The site on this target, a secretion system C-terminal sorting domain-containing protein from the FCB group, posed a mixed chemical problem. Hydrophobic side chains on its strands and loops lay close to lysine and arginine, so a binder had to cover greasy surface while accommodating positive charge. The binder was a nanobody of 116 residues. All complexes here were computer models, and the outcomes drawn from them were predictions rather than measurements.

Target: MSISDDPPFASRYELGQNYPNPFNPITHIRFNIPETGNTKLTVFNIMGEAVANLIEELFQRGSYRELECGKMPTGVYFYRMESGNFTQTRKLLLVK

Starting nanobody: QVQLVESGGGLVQPGGRLRLSCAASGFTSEIDLMQWYRQSPGTERELVAAIASFGDETDYGDSVKGRFTISRDNAKTTVYLEMNSLKPEDTATYYCSAFADDREYWGRGTQVTVSS

Predicted structure:
């Protein structure tokens, strides 16, 4: 099914790179939801264990920003967005 | 073309040791994470060890802590798994994975068999 031309905010799923990165202790994650559905945004350590559940709720079409406050130790982490069939993972670097 | 190639598997007696290698080629950016997984027949795939690009951060699954060591070469293109005090329970196909450019890549695996 084709997406109709020029929806106002979100025409496709997108997970933005967090900023700042590296961060201490606060970073921002932008994301787009092109159709209403449940969205999950989770932070994992290098062994794939969830260390923070930032978002798990229903979202309407739109563009959003989530704040992450890094309470975990200095290190490499990953954040994953899951919404419908979309999944995307990106690196977070926390340097205290 | 991105490629991960595992090697170093084989047959070894209980209490023995092996060193696995995972050679990465074709990557155009830094590899953020490399991991070793294993899977034996009739079981689910198990994460064994991980090494991240920052600060030589490593971690291990509980079943192998103290026996296995993950490391990488200075060029950060080859990752090793030193396996000591091997047990029959360590028999599995071992897979290397890499996370780079926000994507996950897998090797084809190497067989390790621990048997007397």
């Amino acid at each position: 099914m084709s997406i109709s031309d020029d929806p106002p905010f979100a025409s496709r799923y997108e997970l933005g790179q967090n900023y700042p990165n590296p961060f201490n202790p606060i970073t921002h994650i932008r994301f787009n939801i092109p159709e209403t559905g449940n969205t999950k945004l989770t932070v994992f350590n290098i062994m794939g264990e969830a260390v923070a559940n930032l978002i798990e709720e229903l979202f309407q079409r739109g563009s959003y920003r989530e704040l992450e406050c890094g309470k975990m130790p200095t290190g490499v982490y990953f954040y994953r967005m899951e919404s419908g069939n979309f999944t995307q993972t990106r690196k977070l670097l926390l340097v205290k | 073309q991105v490629q991960l190639v595992e090697s170093g598997g084989g047959l070894v007696q209980p209490g023995g040791r092996l060193r696995l290698s995972c050679a990465a080629s074709g990557f155009t950016s830094e590899i953020d994470l490399m991991q070793w997984y294993r899977q034996s027949p009739g079981t689910e795939r198990e994460l064994v060890a991980a090494i991240a690009s920052f600060g030589d951060e490593t971690d291990y699954g509980d079943s192998v802590k103290g026996r296995f060591t993950i490391s990488r070469d200075n060029a950060k293109t080859t990752v090793y798994l030193e396996m000591n005090s091997l047990k029959p329970e360590d028999t599995a196909t071992y897979y290397c994975s890499a996370f780079a450019d926000d994507r996950e890549y897998w090797g084809r695996g190497t067989q390790v068999t621990v048997s007397s």

Numbering runs sequentially along each chain, not by an antibody scheme. At the start, the nanobody's Leu33, Leu47, Ala50, Glu57 and Asp59 gathered around the target's Ile46 and Met47 loop. Its Phe54 and Phe99 lay on largely hydrophobic patches, while its Asp32 and Asp102 met the basic residues. Each mutant was made from, and compared with, the best design so far, called the reference.

## Mutant 1: position 59

Changing aspartate 59 to tyrosine in CDR2 made the modelled interface deteriorate sharply. Asp59 had packed against the target's Ile46 and Met47, whereas the mutant could not be placed with confidence. A ring might seem suited to such greasy neighbours, but there may have been room only for a short side chain.

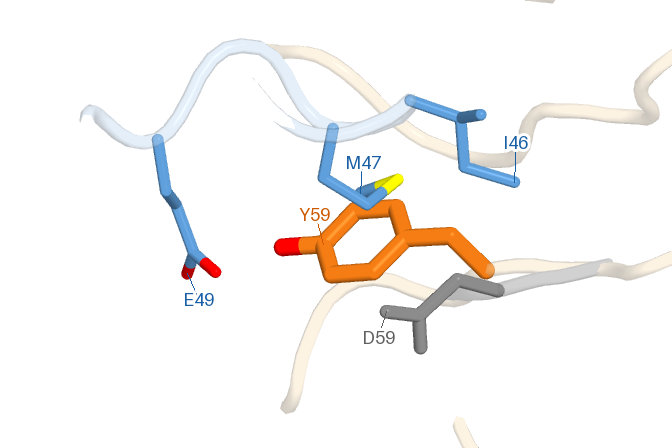
Aspartate 59 to tyrosine, laid onto the earlier pose near Ile46, Met47 and Glu49, with the old side chain gray, the new one orange and target residues blue. Here and below, any dashes link polar atoms that lie close in one sampled model; the text follows the consensus of the predictions, so the two can differ.

## Mutant 2: positions 32 and 102

Aspartate 32 to glutamate in CDR1 and aspartate 102 to glutamate in CDR3 together caused a large deterioration in the modelled interface. Asp32 had formed a salt bridge with the target's Lys91, and Asp102 with its Arg90. No reliable pose remained although both charges were kept, suggesting that reach mattered at one position or both.

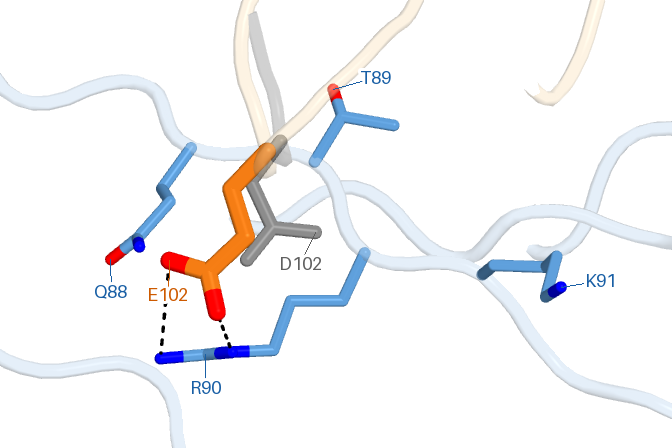
Aspartate 102 to glutamate, beside the target's Gln88, Thr89, Arg90 and Lys91.

## Mutant 3: position 33

With leucine 33 changed to tyrosine in CDR1, the modelled interface deteriorated badly. Leu33 had rested against the target's Ile46 and Phe78, and the mutant found no convincing placement. The longer, rigid ring and its hydroxyl probably fitted poorly between these nonpolar residues.

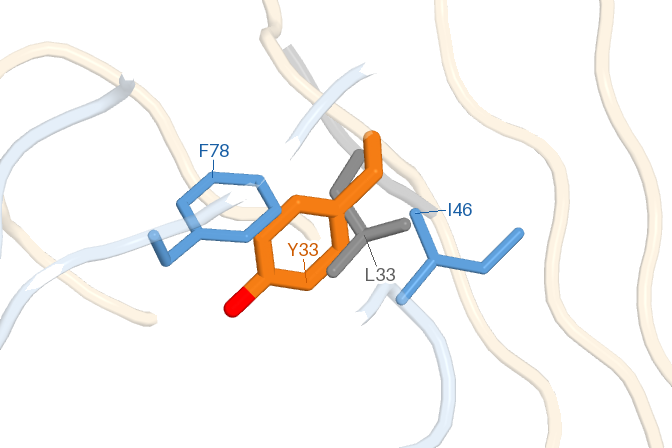
Leucine 33 to tyrosine, laid onto the earlier pose beside the target's Ile46 and Phe78.

## Mutant 4: position 55

Glycine 55 to arginine in CDR2 improved the modelled interface. Gly55 had made no lasting contact, and Arg55 only grazed the target's Thr74. Nearby, the nanobody's Phe54 gained packing on the target's Gly75, while its Glu57 lost a hydrogen bond to the backbone of Val76. Replacing a flexible glycine may have settled the loop differently. This mutant became the reference.

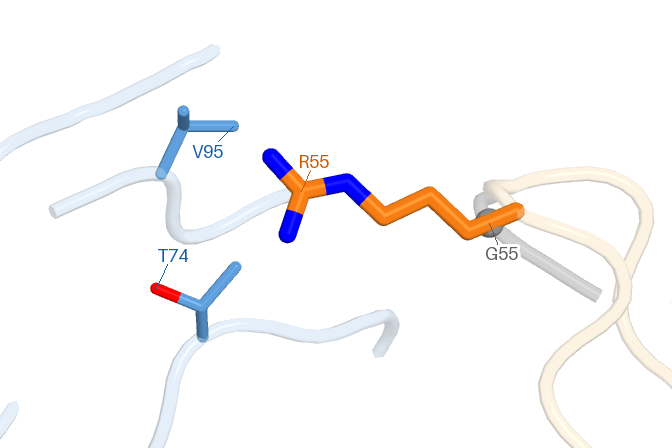
Glycine 55 to arginine, near the target's Thr74 and Val95.

## Mutant 5: position 54

The modelled interface deteriorated when phenylalanine 54 was changed to methionine in CDR2. Phe54 had covered the target's Thr74, Gly75, Val76, Leu93 and Val95, but Met54 retained only Val76 and Leu93. A slender chain, though hydrophobic, apparently could not span the patch as a flat ring did.

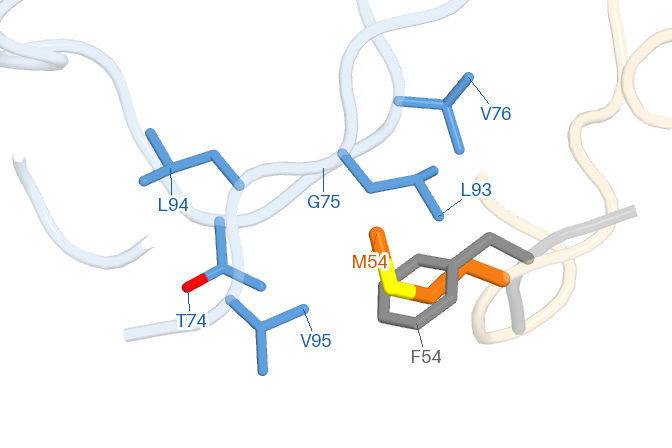
Phenylalanine 54 to methionine, with the target's Thr74, Gly75, Val76 and Leu93 to Val95.

## Mutant 6: position 54

Phenylalanine 54 to leucine brought a steep deterioration in the modelled interface. The ring's spread from the target's Thr74 to Val95 gave way to an uncertain pose. Leucine is shorter than methionine and branched, so it may have been even less able to reach across this surface.

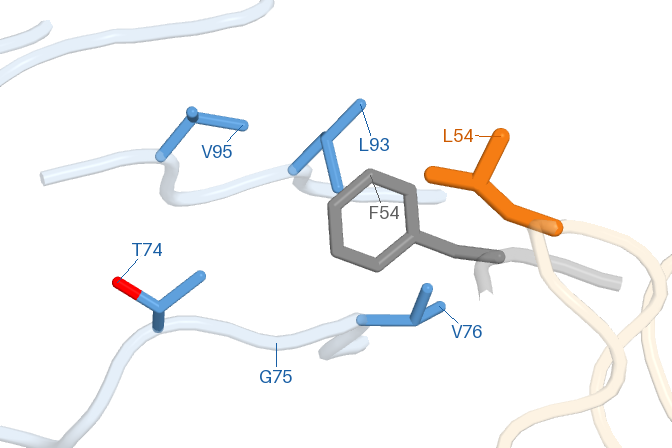
Phenylalanine 54 to leucine, against the target's Thr74, Gly75, Val76, Leu93 and Val95.

## Mutant 7: position 99

After phenylalanine 99 was changed to leucine in CDR3, the modelled interface deteriorated greatly. Phe99 had packed on the target's Phe78 and Thr89, and no dependable complex emerged without it. Hydrophobicity alone seemed insufficient where one aromatic ring had met another.

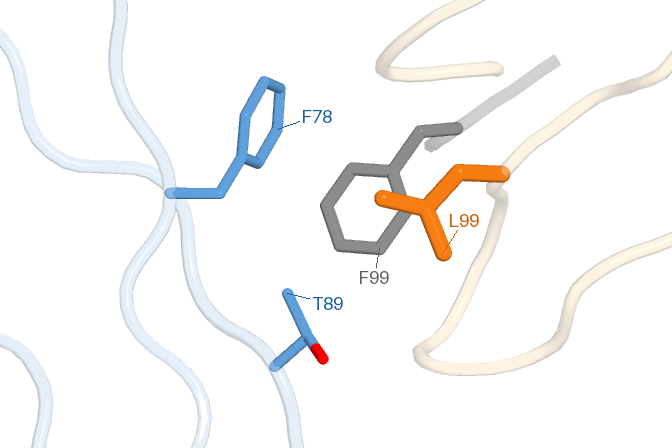
Phenylalanine 99 to leucine, beside the target's Phe78 and Thr89.

## Mutant 8: position 99

Phenylalanine 99 to glutamine also made the modelled interface deteriorate severely, leaving the nanobody's position unresolved. An amide could in principle hydrogen-bond to the target's Thr89, but it probably made a poor substitute for the ring's broad nonpolar contact with Phe78.

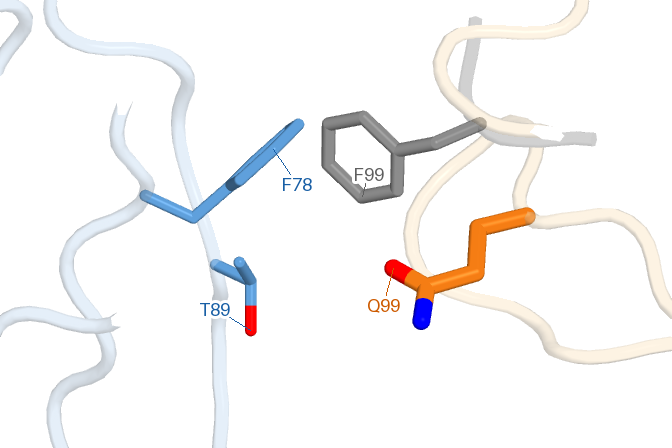
Phenylalanine 99 to glutamine, beside the target's Phe78 and Thr89.

## Mutant 9: position 50

A large deterioration of the modelled interface followed alanine 50 to glycine in CDR2. The methyl group of Ala50 had touched the target's Ile46, and the mutant had no trustworthy pose. Removing it may have opened a gap or loosened the nanobody's backbone.

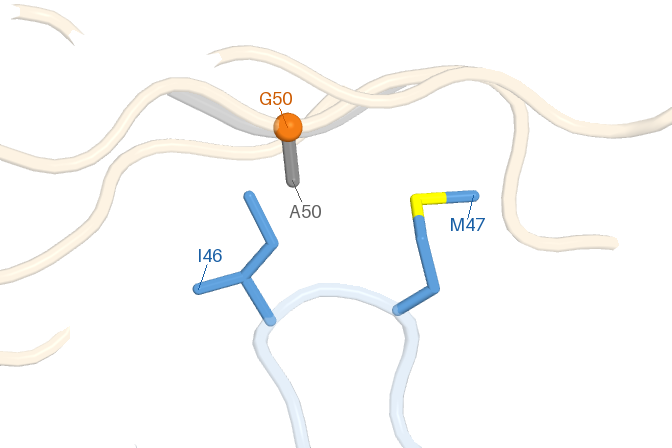
Alanine 50 to glycine, near the target's Ile46 and Met47.

## Mutant 10: position 52

Alanine 52 to aspartate in CDR2 caused the modelled interface to deteriorate. Asp52 still packed on the target's Val76, as alanine had, but the nanobody's Phe54 lost the target's Gly75 and its Glu57 lost Ile46. A carboxylate against a hydrophobic residue was probably unfavorable and may have shifted the loop.

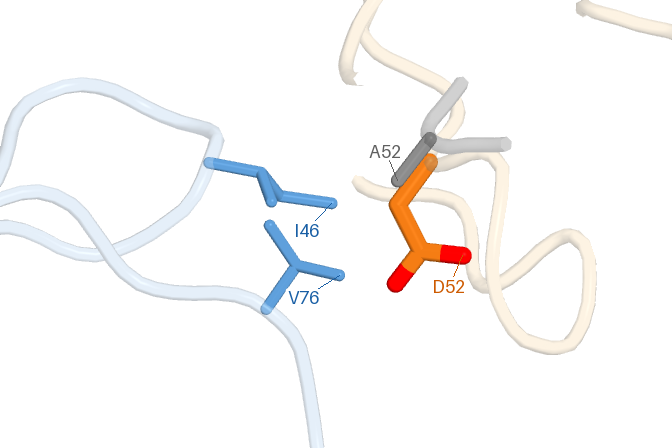
Alanine 52 to aspartate, near the target's Ile46 and Val76.

## Mutant 11: positions 57 and 58

The modelled interface improved with glutamate 57 to methionine and threonine 58 to isoleucine, both in CDR2. Glu57 had packed on the target's Ile46, whereas Met57 lay against Gly75. Ile58, like the threonine before it, only brushed Ile46. Less polar side chains may have suited this uncharged surface, though neither mutation could be credited alone. Both joined Arg55 in the new reference.

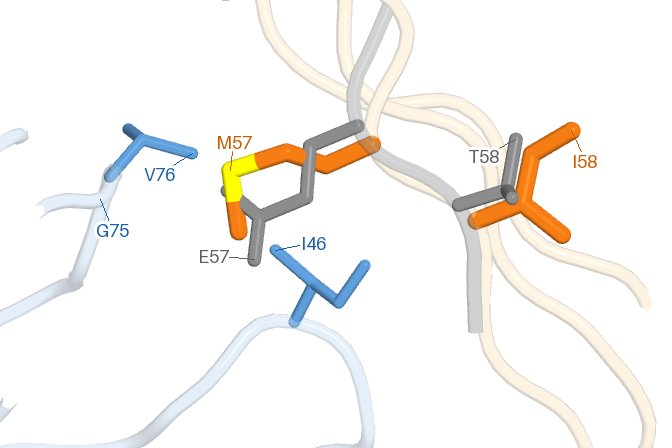
Glutamate 57 to methionine and threonine 58 to isoleucine, with the target's Ile46, Gly75 and Val76.

## Mutant 12: positions 54 and 99

Pairing phenylalanine 54 to valine with phenylalanine 99 to isoleucine made the modelled interface deteriorate drastically. The rings had covered the target's Val76 and Leu93 patch and its Phe78 and Thr89 patch, and no credible pose survived their removal. The result could not be divided between the mutations, but it agreed with the earlier aliphatic replacements at each position.

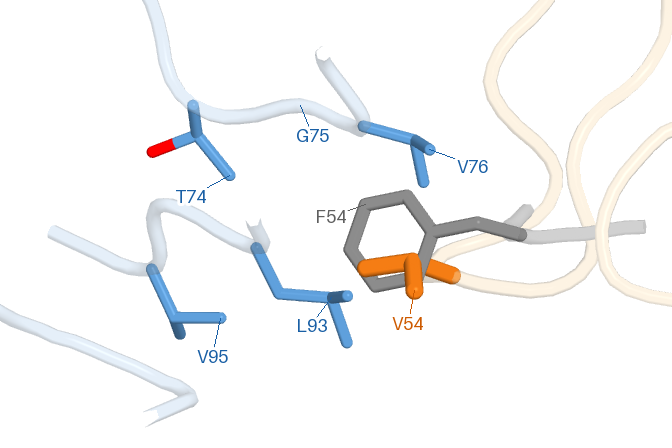
Phenylalanine 54 to valine, against the target's Thr74, Gly75, Val76, Leu93 and Val95.

## Mutant 13: position 99

On changing phenylalanine 99 to glutamate, the modelled interface deteriorated sharply, and the arrangement of the chains became uncertain. The target's Arg90 and Lys91 were close in sequence, but Phe99 had contacted Phe78 and Thr89. A negative charge apparently could not make up for the lost aromatic packing.

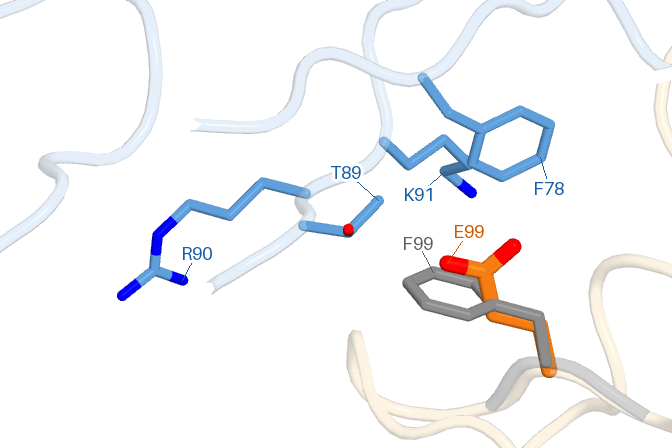
Phenylalanine 99 to glutamate, laid onto the earlier pose with the target's Phe78, Thr89, Arg90 and Lys91.

## Mutant 14: position 33

Leucine 33 to tyrosine, now in the reference carrying Arg55, Met57 and Ile58, again produced a large deterioration in the modelled interface. Leucine's packing on the target's Ile46 and Phe78 was replaced by no well-defined pose. The CDR2 mutations seemed not to have made this spot any more accommodating.

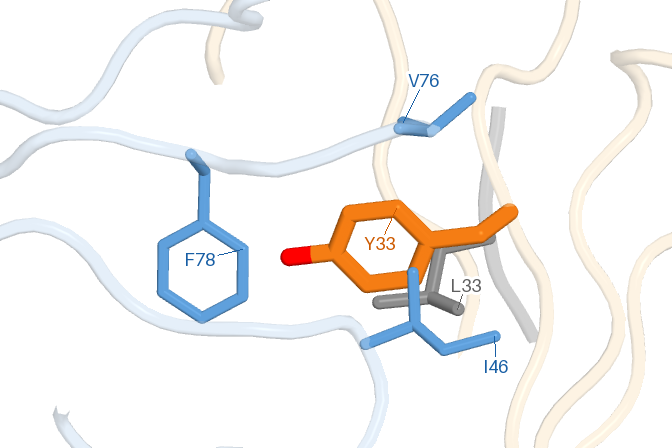
Leucine 33 to tyrosine, with the target's Ile46, Val76 and Phe78.

## Mutant 15: position 104

Glutamate 104 to tryptophan in CDR3 improved the modelled interface. Glu104 had no persistent target contact, and Trp104 made only glancing contact with Thr89. The nanobody's Asp102 gained a backbone hydrogen bond to the target's Gln88, while its Phe54 lost Thr74. The bulky ring may have steadied CDR3 against the target strand, although its own contact explained little. This mutant became the reference.

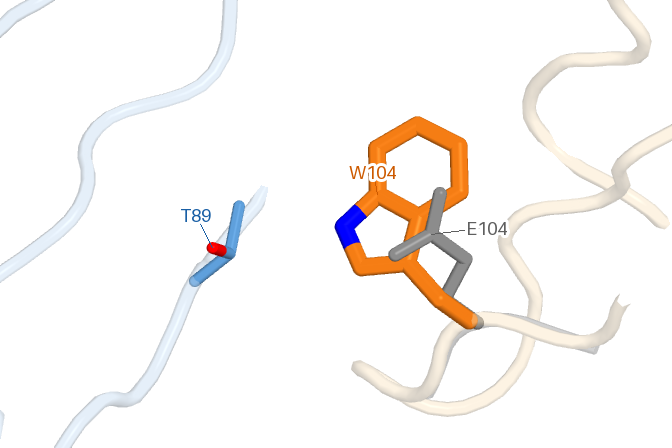
Glutamate 104 to tryptophan, near the target's Thr89.

## Mutant 16: position 54

Phenylalanine 54 to tryptophan left the modelled interface essentially unchanged. Trp54 kept the contacts with the target's Gly75, Val76, Leu93 and Val95 and also reached Thr74. A broad aromatic face seemed to be what this patch needed, with extra area adding no clear benefit. The reference kept Phe54.

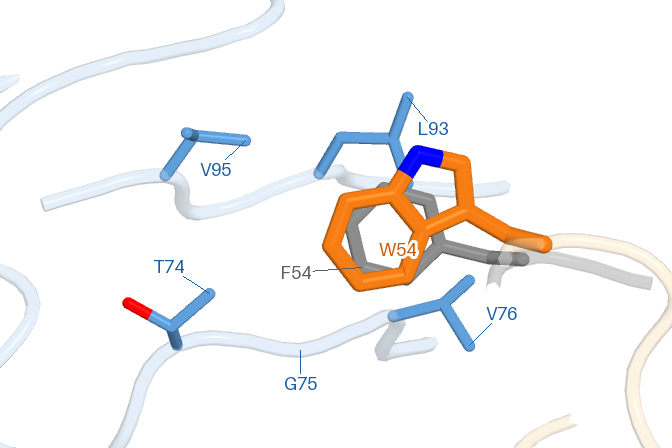
Phenylalanine 54 to tryptophan, against the target's Thr74, Gly75, Val76, Leu93 and Val95.

## What the target wanted

The best design was mutant 15, carrying Arg55, Met57, Ile58 and Trp104. Its modelled interface was greatly improved over the start, though predicted with only moderate confidence.

Final nanobody: QVQLVESGGGLVQPGGRLRLSCAASGFTSEIDLMQWYRQSPGTERELVAAIASFRDMIDYGDSVKGRFTISRDNAKTTVYLEMNSLKPEDTATYYCSAFADDRWYWGRGTQVTVSS

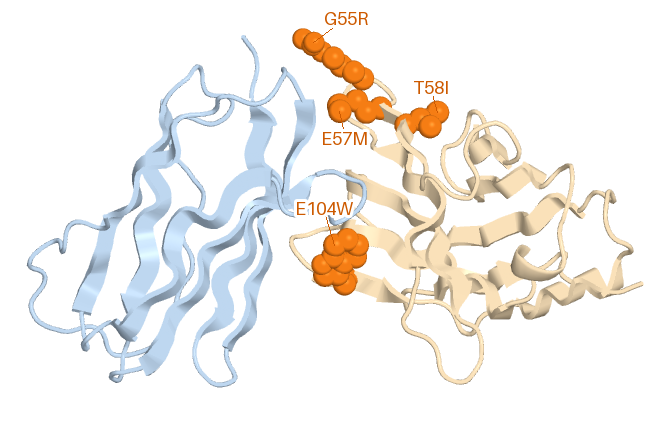
The final complex, with the target pale blue, the nanobody pale orange and the side chains that differ from the start as orange spheres.

The predictions favored two aromatic anchors on the nanobody: phenylalanine or tryptophan at 54, over the target's Gly75, Val76, Leu93 and Val95, and phenylalanine at 99, against its Phe78 and Thr89. Around the target's Ile46 and Met47, they favored keeping the compact Leu33, Ala50 and Asp59. The nanobody's Gln35, hydrogen-bonded to the Ile46 backbone, and its framework Leu47, packed on Met47, also served this loop but were never varied. Facing the target's Lys91 and Arg90, aspartates at 32 and 102 were preferred to a pair of glutamates.

The predicted gains came around these core contacts, from arginine at 55, methionine at 57 together with isoleucine at 58, and tryptophan at 104. The models argued against nonaromatic replacements for either anchor, tyrosine at 33 or 59, glycine at 50, and an acid at 52 beside the target's Val76.